Scientist: How does a nanobody grip a surface that mixes hydrophobic side chains with exposed backbone and polar groups? That is the problem at this site on a protease inhibitor I9 family protein from Bacillus sp. 165.

The target is: MITSSVYIDPKIDLANPNITKVIVHFKTQPAKVAVVLAEAEGKTLSLEQAKQNVEDSHARFQEDVERLLGQHNIPYSITSKYTAALNGVAIMLPGNQIMTLAQSHEIQAIYYNEEFHIEPPIQPM

The starting nanobody, numbered sequentially rather than by an antibody scheme, is: DVQLQASGGGSVQAGGSLRLSCVASQNLDRFNFLGWYRQVPGSQRERVANINDFGTYFAGSVEGRFTISRDNAKNSIYLQMNNLKPEDSAVYYCFAFNWNSYWGQGTQVTVSS

Here is the predicted structure of the unmutated complex.
């Protein structure tokens, strides 16, 4: 049963068995955005509560990746957490497990990370 | 050219403790994932624990009994295994990744009743 409406950047190679890095955008908005949107709707949302909602979204996402990936012995690493301009994470995982990750209800979109595909230099000893 | 050397396995009675070590041939900061998998014959490798900049992560079956740590000066990660059970008997592998994945050679842990 296909129930997800997650956007998956078409630049991502979903058949890649090797580690890749993607940027995940959460459905929960960044705190300052959420406050502005609430004001535009004539509602009150404190910045403190909006920040808590962001923190809660990251906690729920961590639970999702453990359930979807970690419990199935699929290696992954969240390498960055974003809370300001976007609410989301950078995550490294096998490319062929990105559709598994996309089952998380916290995810709005998954984007290709341009910088990962330019391999950083390994500093010689 | 990345090598991971695991050690510290052995035999122990149920309820005992062991500490596994994994020494990397390069600085640990070059990896995005550092951790331990284990395997019993006839089964797939199972994640035991891993560590990154945001914290430590464990399989449910070992949570509360095992801890993982790193020592950047020694290029090493450690798995402290307490209150060992016969079900923990396996070959333990150190595993790391950045854009490539690296496996250490296994170290046998045997827990007797």
């Amino acid at each position: 049963m296909i129930t997800s409406s997650v956007y998956i950047d078409p630049k991502i190679d979903l058949a890649n068995p090797n580690i890749t890095k993607v940027i995940v955008h959460f459905k929960t908005q960044p705190a300052k955005v959420a406050v502005v949107l609430a004001e535009a709707e004539g509602k009150t949302l404190s910045l403190e509560q909006a920040k808590q909602n962001v923190e809660d979204s990251h906690a729920r996402f961590q639970e999702d990746v453990e359930r979807l990936l970690g419990q199935h012995n699929i290696p992954y690493s969240i390498t960055s957490k974003y809370t300001a301009a976007l609410n989301g994470v950078a995550i490294m995982l096998p490319g062929n497990q990105i559709m598994t990750l996309a089952q998380s209800h916290e995810i709005q979109a998954i984007y290709y990370n341009e910088e990962f595909h330019i391999e950083p230099p390994i500093q010689p000893m | 050219d990345v090598q991971l050397q695991a050690s510290g396995g052995g035999s122990v009675q149920a309820g005992g403790s062991l500490r596994l070590s994994c020494v990397a041939s390069q600085n640990l900061d070059r990896f995005n994932f550092l951790g331990w998998y284990r395997q019993v014959p006839g089964s797939q490798r199972e994640r035991v624990a891993n560590i990154n900049d945001f914290g430590t992560y464990f399989a449910g079956s070992v949570e509360g009994r095992f801890t993982i740590s790193r020592d950047n000066a020694k290029n090493s990660i450690y798995l402290q295994m307490n209150n060992l059970k016969p079900e923990d008997s396996a070959v333990y592998y150190c595993f790391a990744f950045n854009w490539n994945s690296y496996w250490g050679q296994g170290t046998q842990v045997t827990v007797s009743s």

Colleague: The site spans a helix bearing Gln62 and Glu66, a loop from Asn73 to Tyr76, and strands carrying Ile19, Ser77 to Thr79, and Met92. All structures here are computed, and every verdict on binding is a prediction from a modeled interface, not a measurement.

Scientist: Taking that nanobody as the parent sequence, what does Arg30→Leu/Asn32→Trp/Phe54→Tyr do?

Colleague: It is predicted to weaken binding greatly, leaving no reliable pose. In the parent, CDR1's Asn32 makes a backbone hydrogen bond to target Ser77, and CDR2's Phe54 lies along target Ile78 to Lys81. Tryptophan may crowd the backbone pairing, but the replacements cannot be separated.

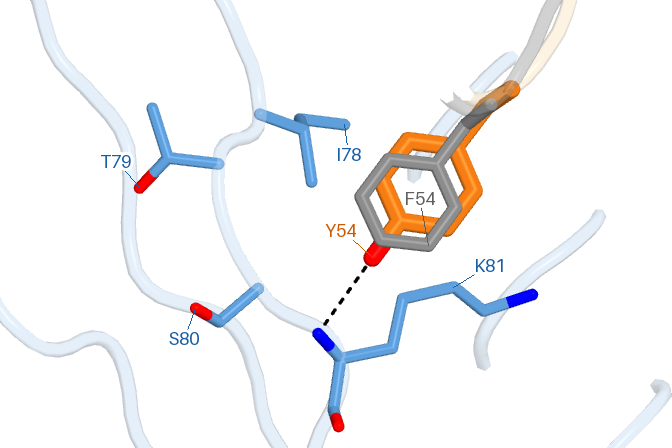
Phe54→Tyr beside target Ile78 to Lys81, with the old side chain gray, the new one orange and target residues blue. Only one of the repeated predictions is pictured each time, with dashes for its possible hydrogen bonds; the text counts only contacts that most of the models share.

Scientist: And Phe54→Tyr/Phe58→Leu/Phe95→Tyr?

Colleague: Predicted binding weakens sharply. Tyr54 retains only target Ile78 from that stretch, perhaps because the added hydroxyl fits poorly. In CDR3, Tyr95 still meets target Pro75, while binder position 58 has no lasting contact either way.

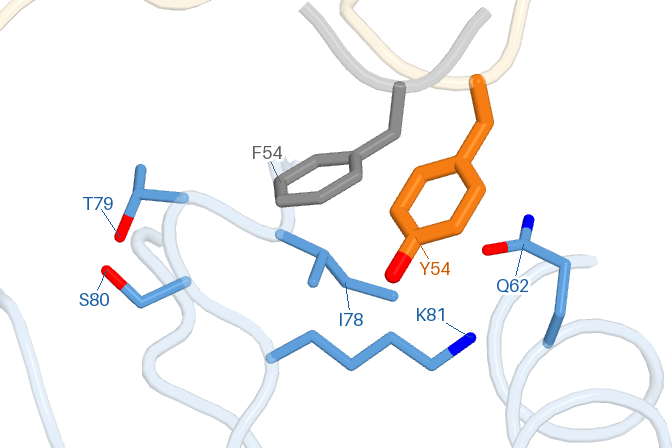
Phe54→Tyr with target Gln62 and Ile78 to Lys81.

Scientist: What about Phe54→Leu/Phe95→Leu?

Colleague: Predicted binding is essentially unchanged, so the parent stays. Leu54 sits against target Gln62 and Ile78, and Leu95 keeps target Pro75. The binder's Arg47 and Asn52 gain hydrogen bonds to target backbone, while its Tyr37 loses one. Neither aromatic ring seems essential.

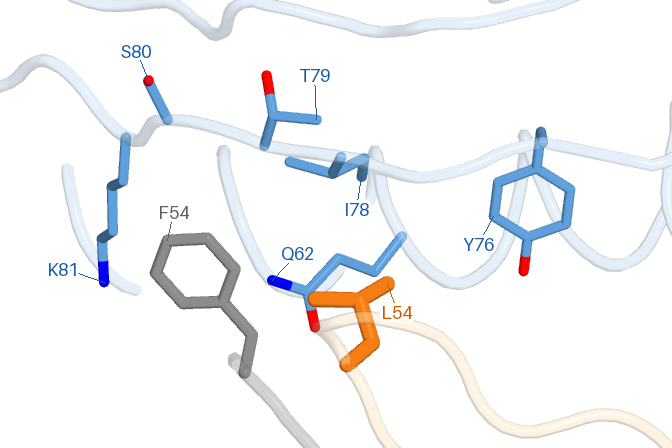
Phe54→Leu near target Gln62, Tyr76 and Ile78 to Lys81.

Scientist: How does Arg30→Lys/Trp99→Glu fare?

Colleague: It is predicted to weaken binding severely, with no dependable pose. The binder's Arg30 has no stable contact, but its Trp99, in CDR3, rests on target Phe116 and Glu119. A carboxylate there might repel Glu119.

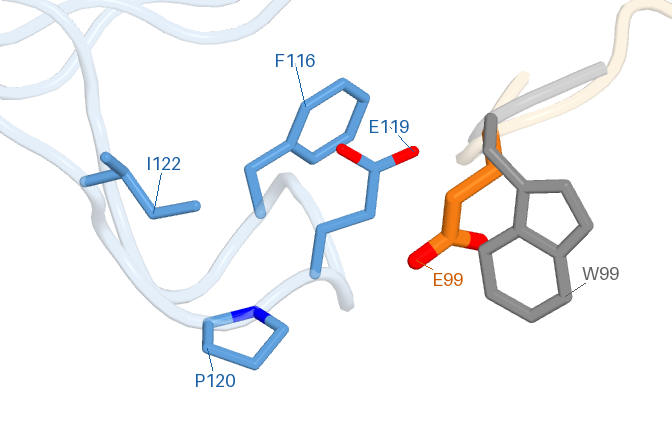
Trp99→Glu with target Phe116, Glu119, Pro120 and Ile122.

Scientist: And Phe33→His/Phe95→Asn/Phe97→Met?

Colleague: A large weakening is predicted, and the pose becomes uncertain. All these binder phenylalanines touch target Pro75, and Phe97 also reaches Ile19 and Met92 on the target. Polar side chains probably make a poor cover for proline's nonpolar ring.

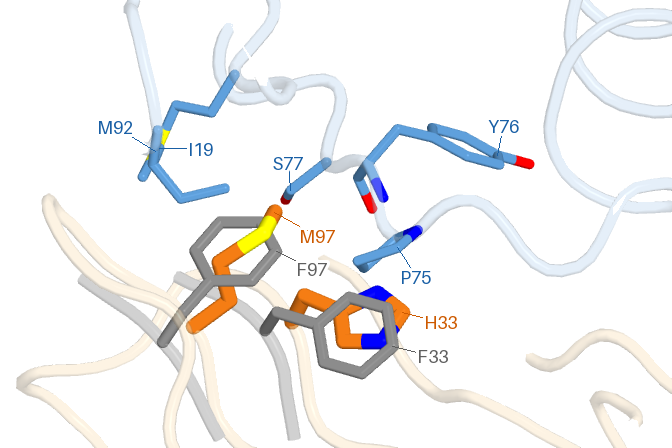
Phe97→Met and Phe33→His around target Ile19, Pro75 and Met92.

Scientist: What happens with Phe54→Tyr/Phe58→Ile?

Colleague: This candidate is predicted to weaken binding greatly. The pose shifts, Tyr54 again holds only target Ile78, and Ile58 makes no lasting contact. Tyrosine is a recurring suspect, though losing Phe58 could also disturb CDR2.

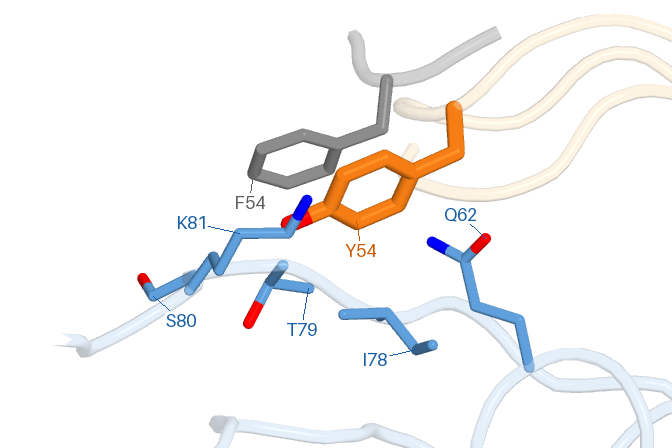
Phe54→Tyr alongside target Gln62 and Ile78 to Lys81.

Scientist: And Arg30→Ser/Asn32→Phe/Trp99→Gly?

Colleague: Binding is predicted to weaken steeply, and no trustworthy pose emerges. Phenylalanine adds bulk where Asn32 meets target Thr79 and Met92, while glycine removes the ring against target Phe116 and may loosen CDR3. Either could matter.

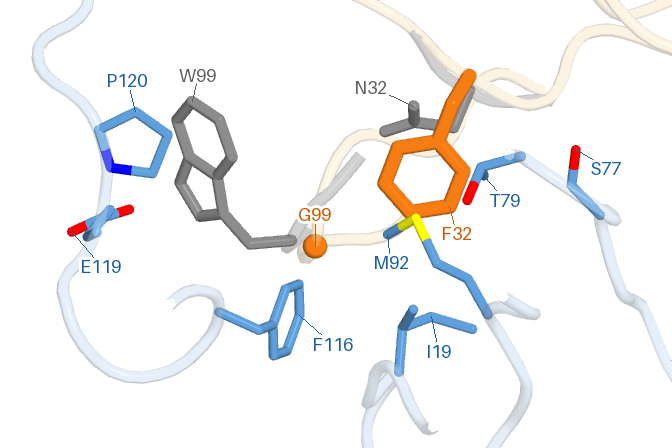
Asn32→Phe and Trp99→Gly overlaid on the parent's pose, near target Thr79, Met92 and Phe116.

Scientist: What of Arg30→Ser/Asn50→Leu/Phe95→Arg?

Colleague: That is predicted to weaken binding heavily. The nanobody docks differently: CDR2's position 50, formerly grazing target Tyr76, now meets Pro75, and Arg95 finds no stable partner. A charge plausibly suits the proline patch poorly.

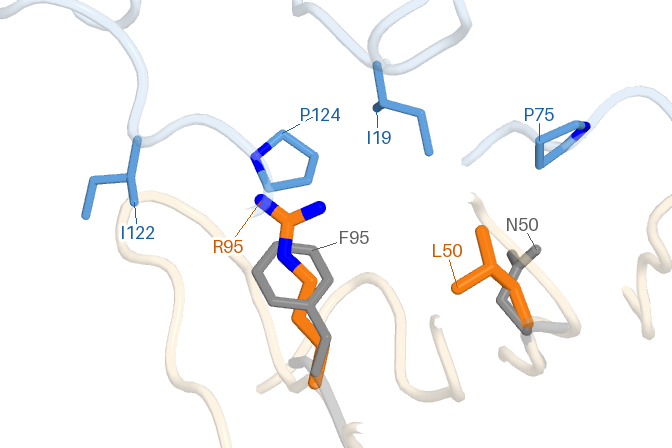
Phe95→Arg and Asn50→Leu, with the old binder overlaid on the new pose, near target Ile19, Pro75, Ile122 and Pro124.

Scientist: And Phe54→Thr/Phe97→Leu?

Colleague: The pair is predicted to strengthen binding, and becomes the parent sequence. Both side chains touch less: Thr54 keeps target Ile78, and Leu97 keeps target Ile19 and Pro75. However, the binder's Asn52 gains a hydrogen bond to the backbone of target Tyr76, and the backbone of its Asp53 gains one to target Ser77. Smaller side chains may let CDR2 settle against the strand, though neither replacement can take sole credit.

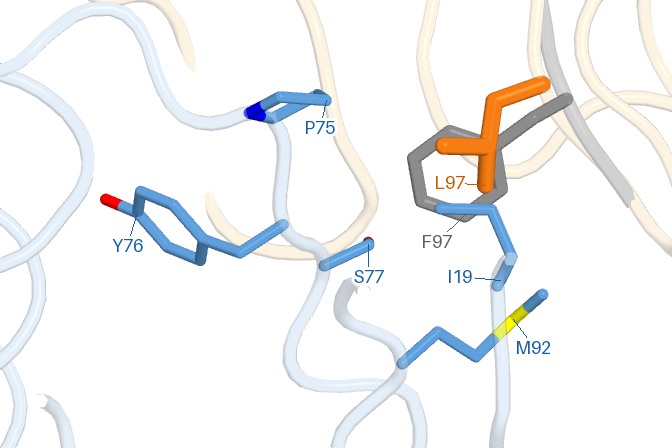
Phe97→Leu among target Ile19, Pro75, Tyr76, Ser77 and Met92.

Scientist: From that parent, what does Asn32→Gln/Leu97→Phe do?

Colleague: It is predicted to weaken binding greatly, with no credible pose. Glutamine lengthens the residue beside target Ser77 and Met92, which may disturb the backbone pairing. Phe97 is accommodated in the starting design, so its return is not a sufficient explanation by itself.

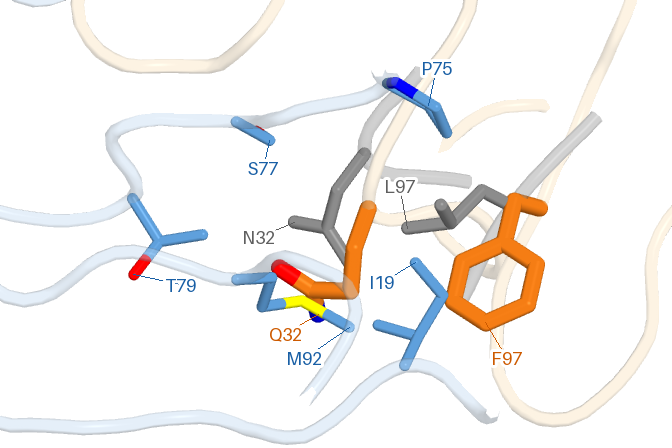
Leu97→Phe and Asn32→Gln near target Ile19, Pro75, Ser77 and Met92.

Scientist: And Arg30→Gln/Leu97→Tyr/Trp99→Ile?

Colleague: Predicted binding weakens by a wide margin. In an altered pose, Tyr97 keeps target Ile19 and Pro75 and hydrogen-bonds to the backbone of target Pro17. Ile99 also meets Pro17, whereas the parent's Trp99 rests on target Phe116 and Pro120. The new contacts apparently cannot make up for the rearrangement.

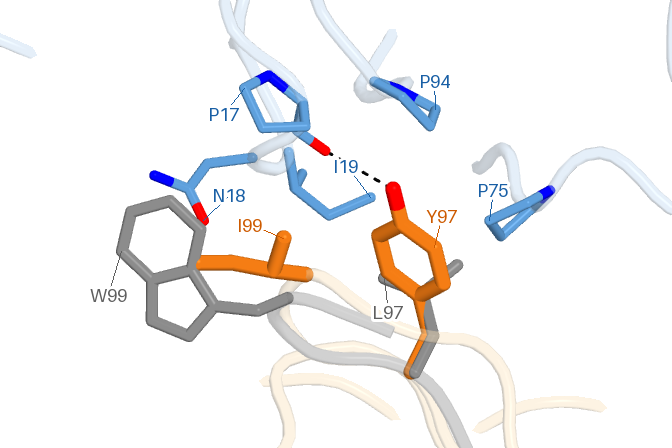
Leu97→Tyr and Trp99→Ile, with the old binder overlaid on the new pose, near target Pro17, Ile19, Pro75 and Pro94.

Scientist: How about Asp53→Asn/Tyr57→Leu/Phe95→Asp?

Colleague: The prediction is much weaker binding and an unresolved pose. In the parent's CDR2, Asp53 hydrogen-bonds to target Ser77, and Tyr57 to target Gln62. Leucine cannot supply the latter bond, and Asp95 would bring a charge to target Pro75.

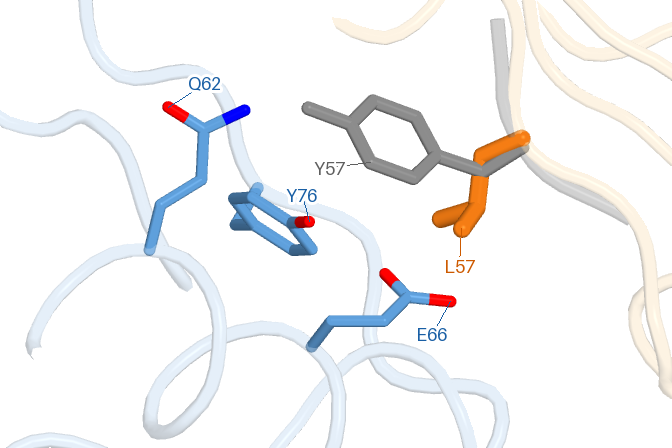
Tyr57→Leu overlaid on the parent's pose, with target Gln62, Glu66 and Tyr76.

Scientist: And Phe33→Leu/Thr54→Asn/Tyr57→Lys?

Colleague: These are predicted to weaken binding drastically. Leu33 leaves target Pro75, Asn54 only brushes target Ile78, and Lys57 loses the bond to target Gln62 without forming a salt bridge to nearby Glu66. The binder's Tyr37 and Asn52 also lose their bonds to target backbone, suggesting a general loosening.

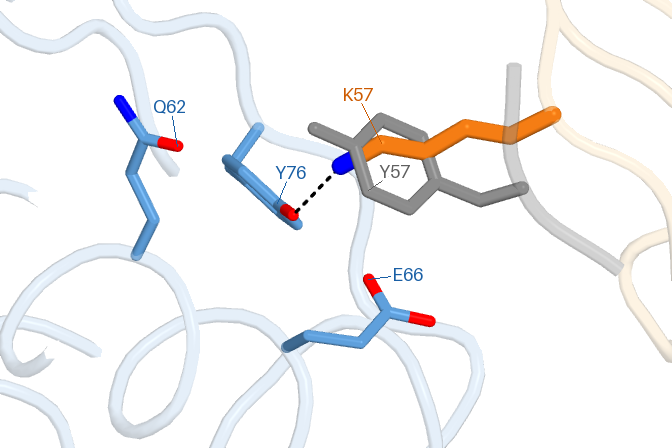
Tyr57→Lys beside target Gln62, Glu66 and Tyr76.

Scientist: What does Thr54→Asn/Tyr57→Val/Leu97→Phe give?

Colleague: A major weakening is predicted, without a convincing pose. Valine lacks Tyr57's reach and its hydroxyl for target Gln62, and asparagine lacks threonine's methyl for target Ile78. Both losses could contribute, as could the bulkier Phe97.

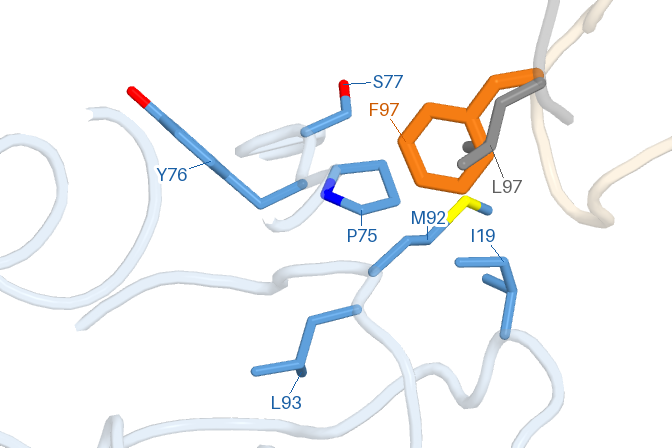
Leu97→Phe among target Ile19, Pro75, Met92 and Leu93.

Scientist: And Phe33→Asp/Asn52→Tyr?

Colleague: This is predicted to weaken binding profoundly, leaving the pose undefined. Aspartate swaps the ring against target Pro75 for a charge, and tyrosine is probably too large to reproduce Asn52's bond to the backbone of target Tyr76.

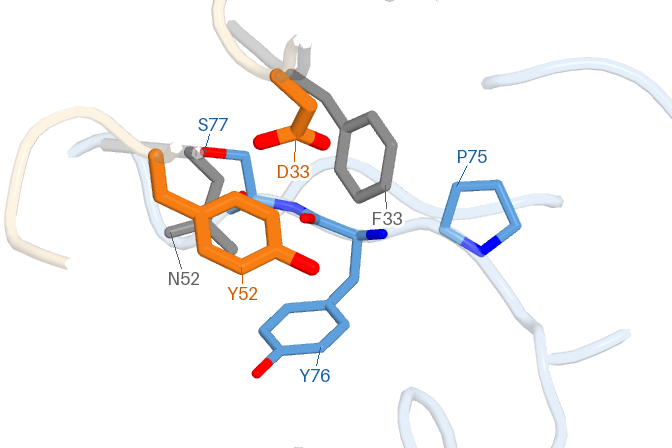
Asn52→Tyr and Phe33→Asp overlaid on the parent's pose, with target Pro75, Tyr76 and Ser77.

Scientist: What about Asn32→His/Asn98→Asp/Trp99→Leu?

Colleague: The combination is predicted to strengthen binding and is carried forward. His32 preserves the backbone bond to target Ser77 and the contact with Met92, and adds target Thr79. The binder's Thr54 gains target Gln62. In CDR3, Asp98, like the asparagine before it, only skims target Ile19 and Met92, as does Leu99, which gives up target Phe116 and Pro120. Histidine's packing may help, but the contacts do not single out a cause.

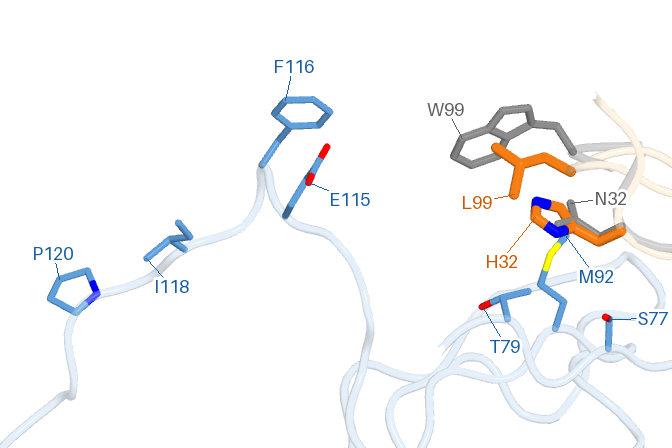
Trp99→Leu and Asn32→His with target Ser77, Thr79, Met92, Phe116 and Pro120.

Scientist: Which design comes out best overall?

Colleague: That one, carrying Asn32→His/Phe54→Thr/Phe97→Leu/Asn98→Asp/Trp99→Leu. It is predicted to bind far more strongly than the start, with a confidently modeled interface.

Its sequence is: DVQLQASGGGSVQAGGSLRLSCVASQNLDRFHFLGWYRQVPGSQRERVANINDTGTYFAGSVEGRFTISRDNAKNSIYLQMNNLKPEDSAVYYCFALDLNSYWGQGTQVTVSS

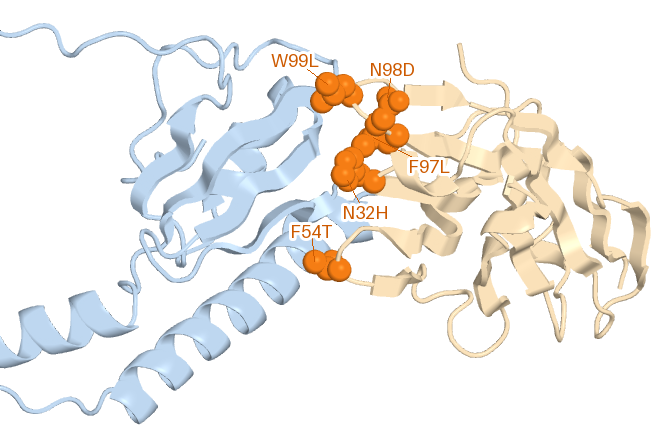
The whole final complex, with the target pale blue, the binder pale orange and side chains that differ from the start as orange spheres.

Scientist: So what does this target want from a binder?

Colleague: The predictions favor a nonpolar cover for target Pro75, from binder Phe33, Phe95 and Leu97, with Leu97 also reaching target Ile19 and Met92. Beside it, they favor hydrogen bonds to target Tyr76 and Ser77 from binder His32, Asn52 and Asp53, and a compact Thr54 against target Ile78. Binder Tyr57 supplies a hydrogen bond to target Gln62. In the framework, Arg47 forms a salt bridge with target Glu66 and, with Tyr37, holds target Asn73, although neither binder residue is varied.

Candidates fare poorly when they put polar or charged groups at binder positions 33 or 95, large rings at 32 or 52, or tyrosine or asparagine at 54, or when they remove Tyr57. Since replacements always come in groups, these are patterns to avoid rather than isolated effects.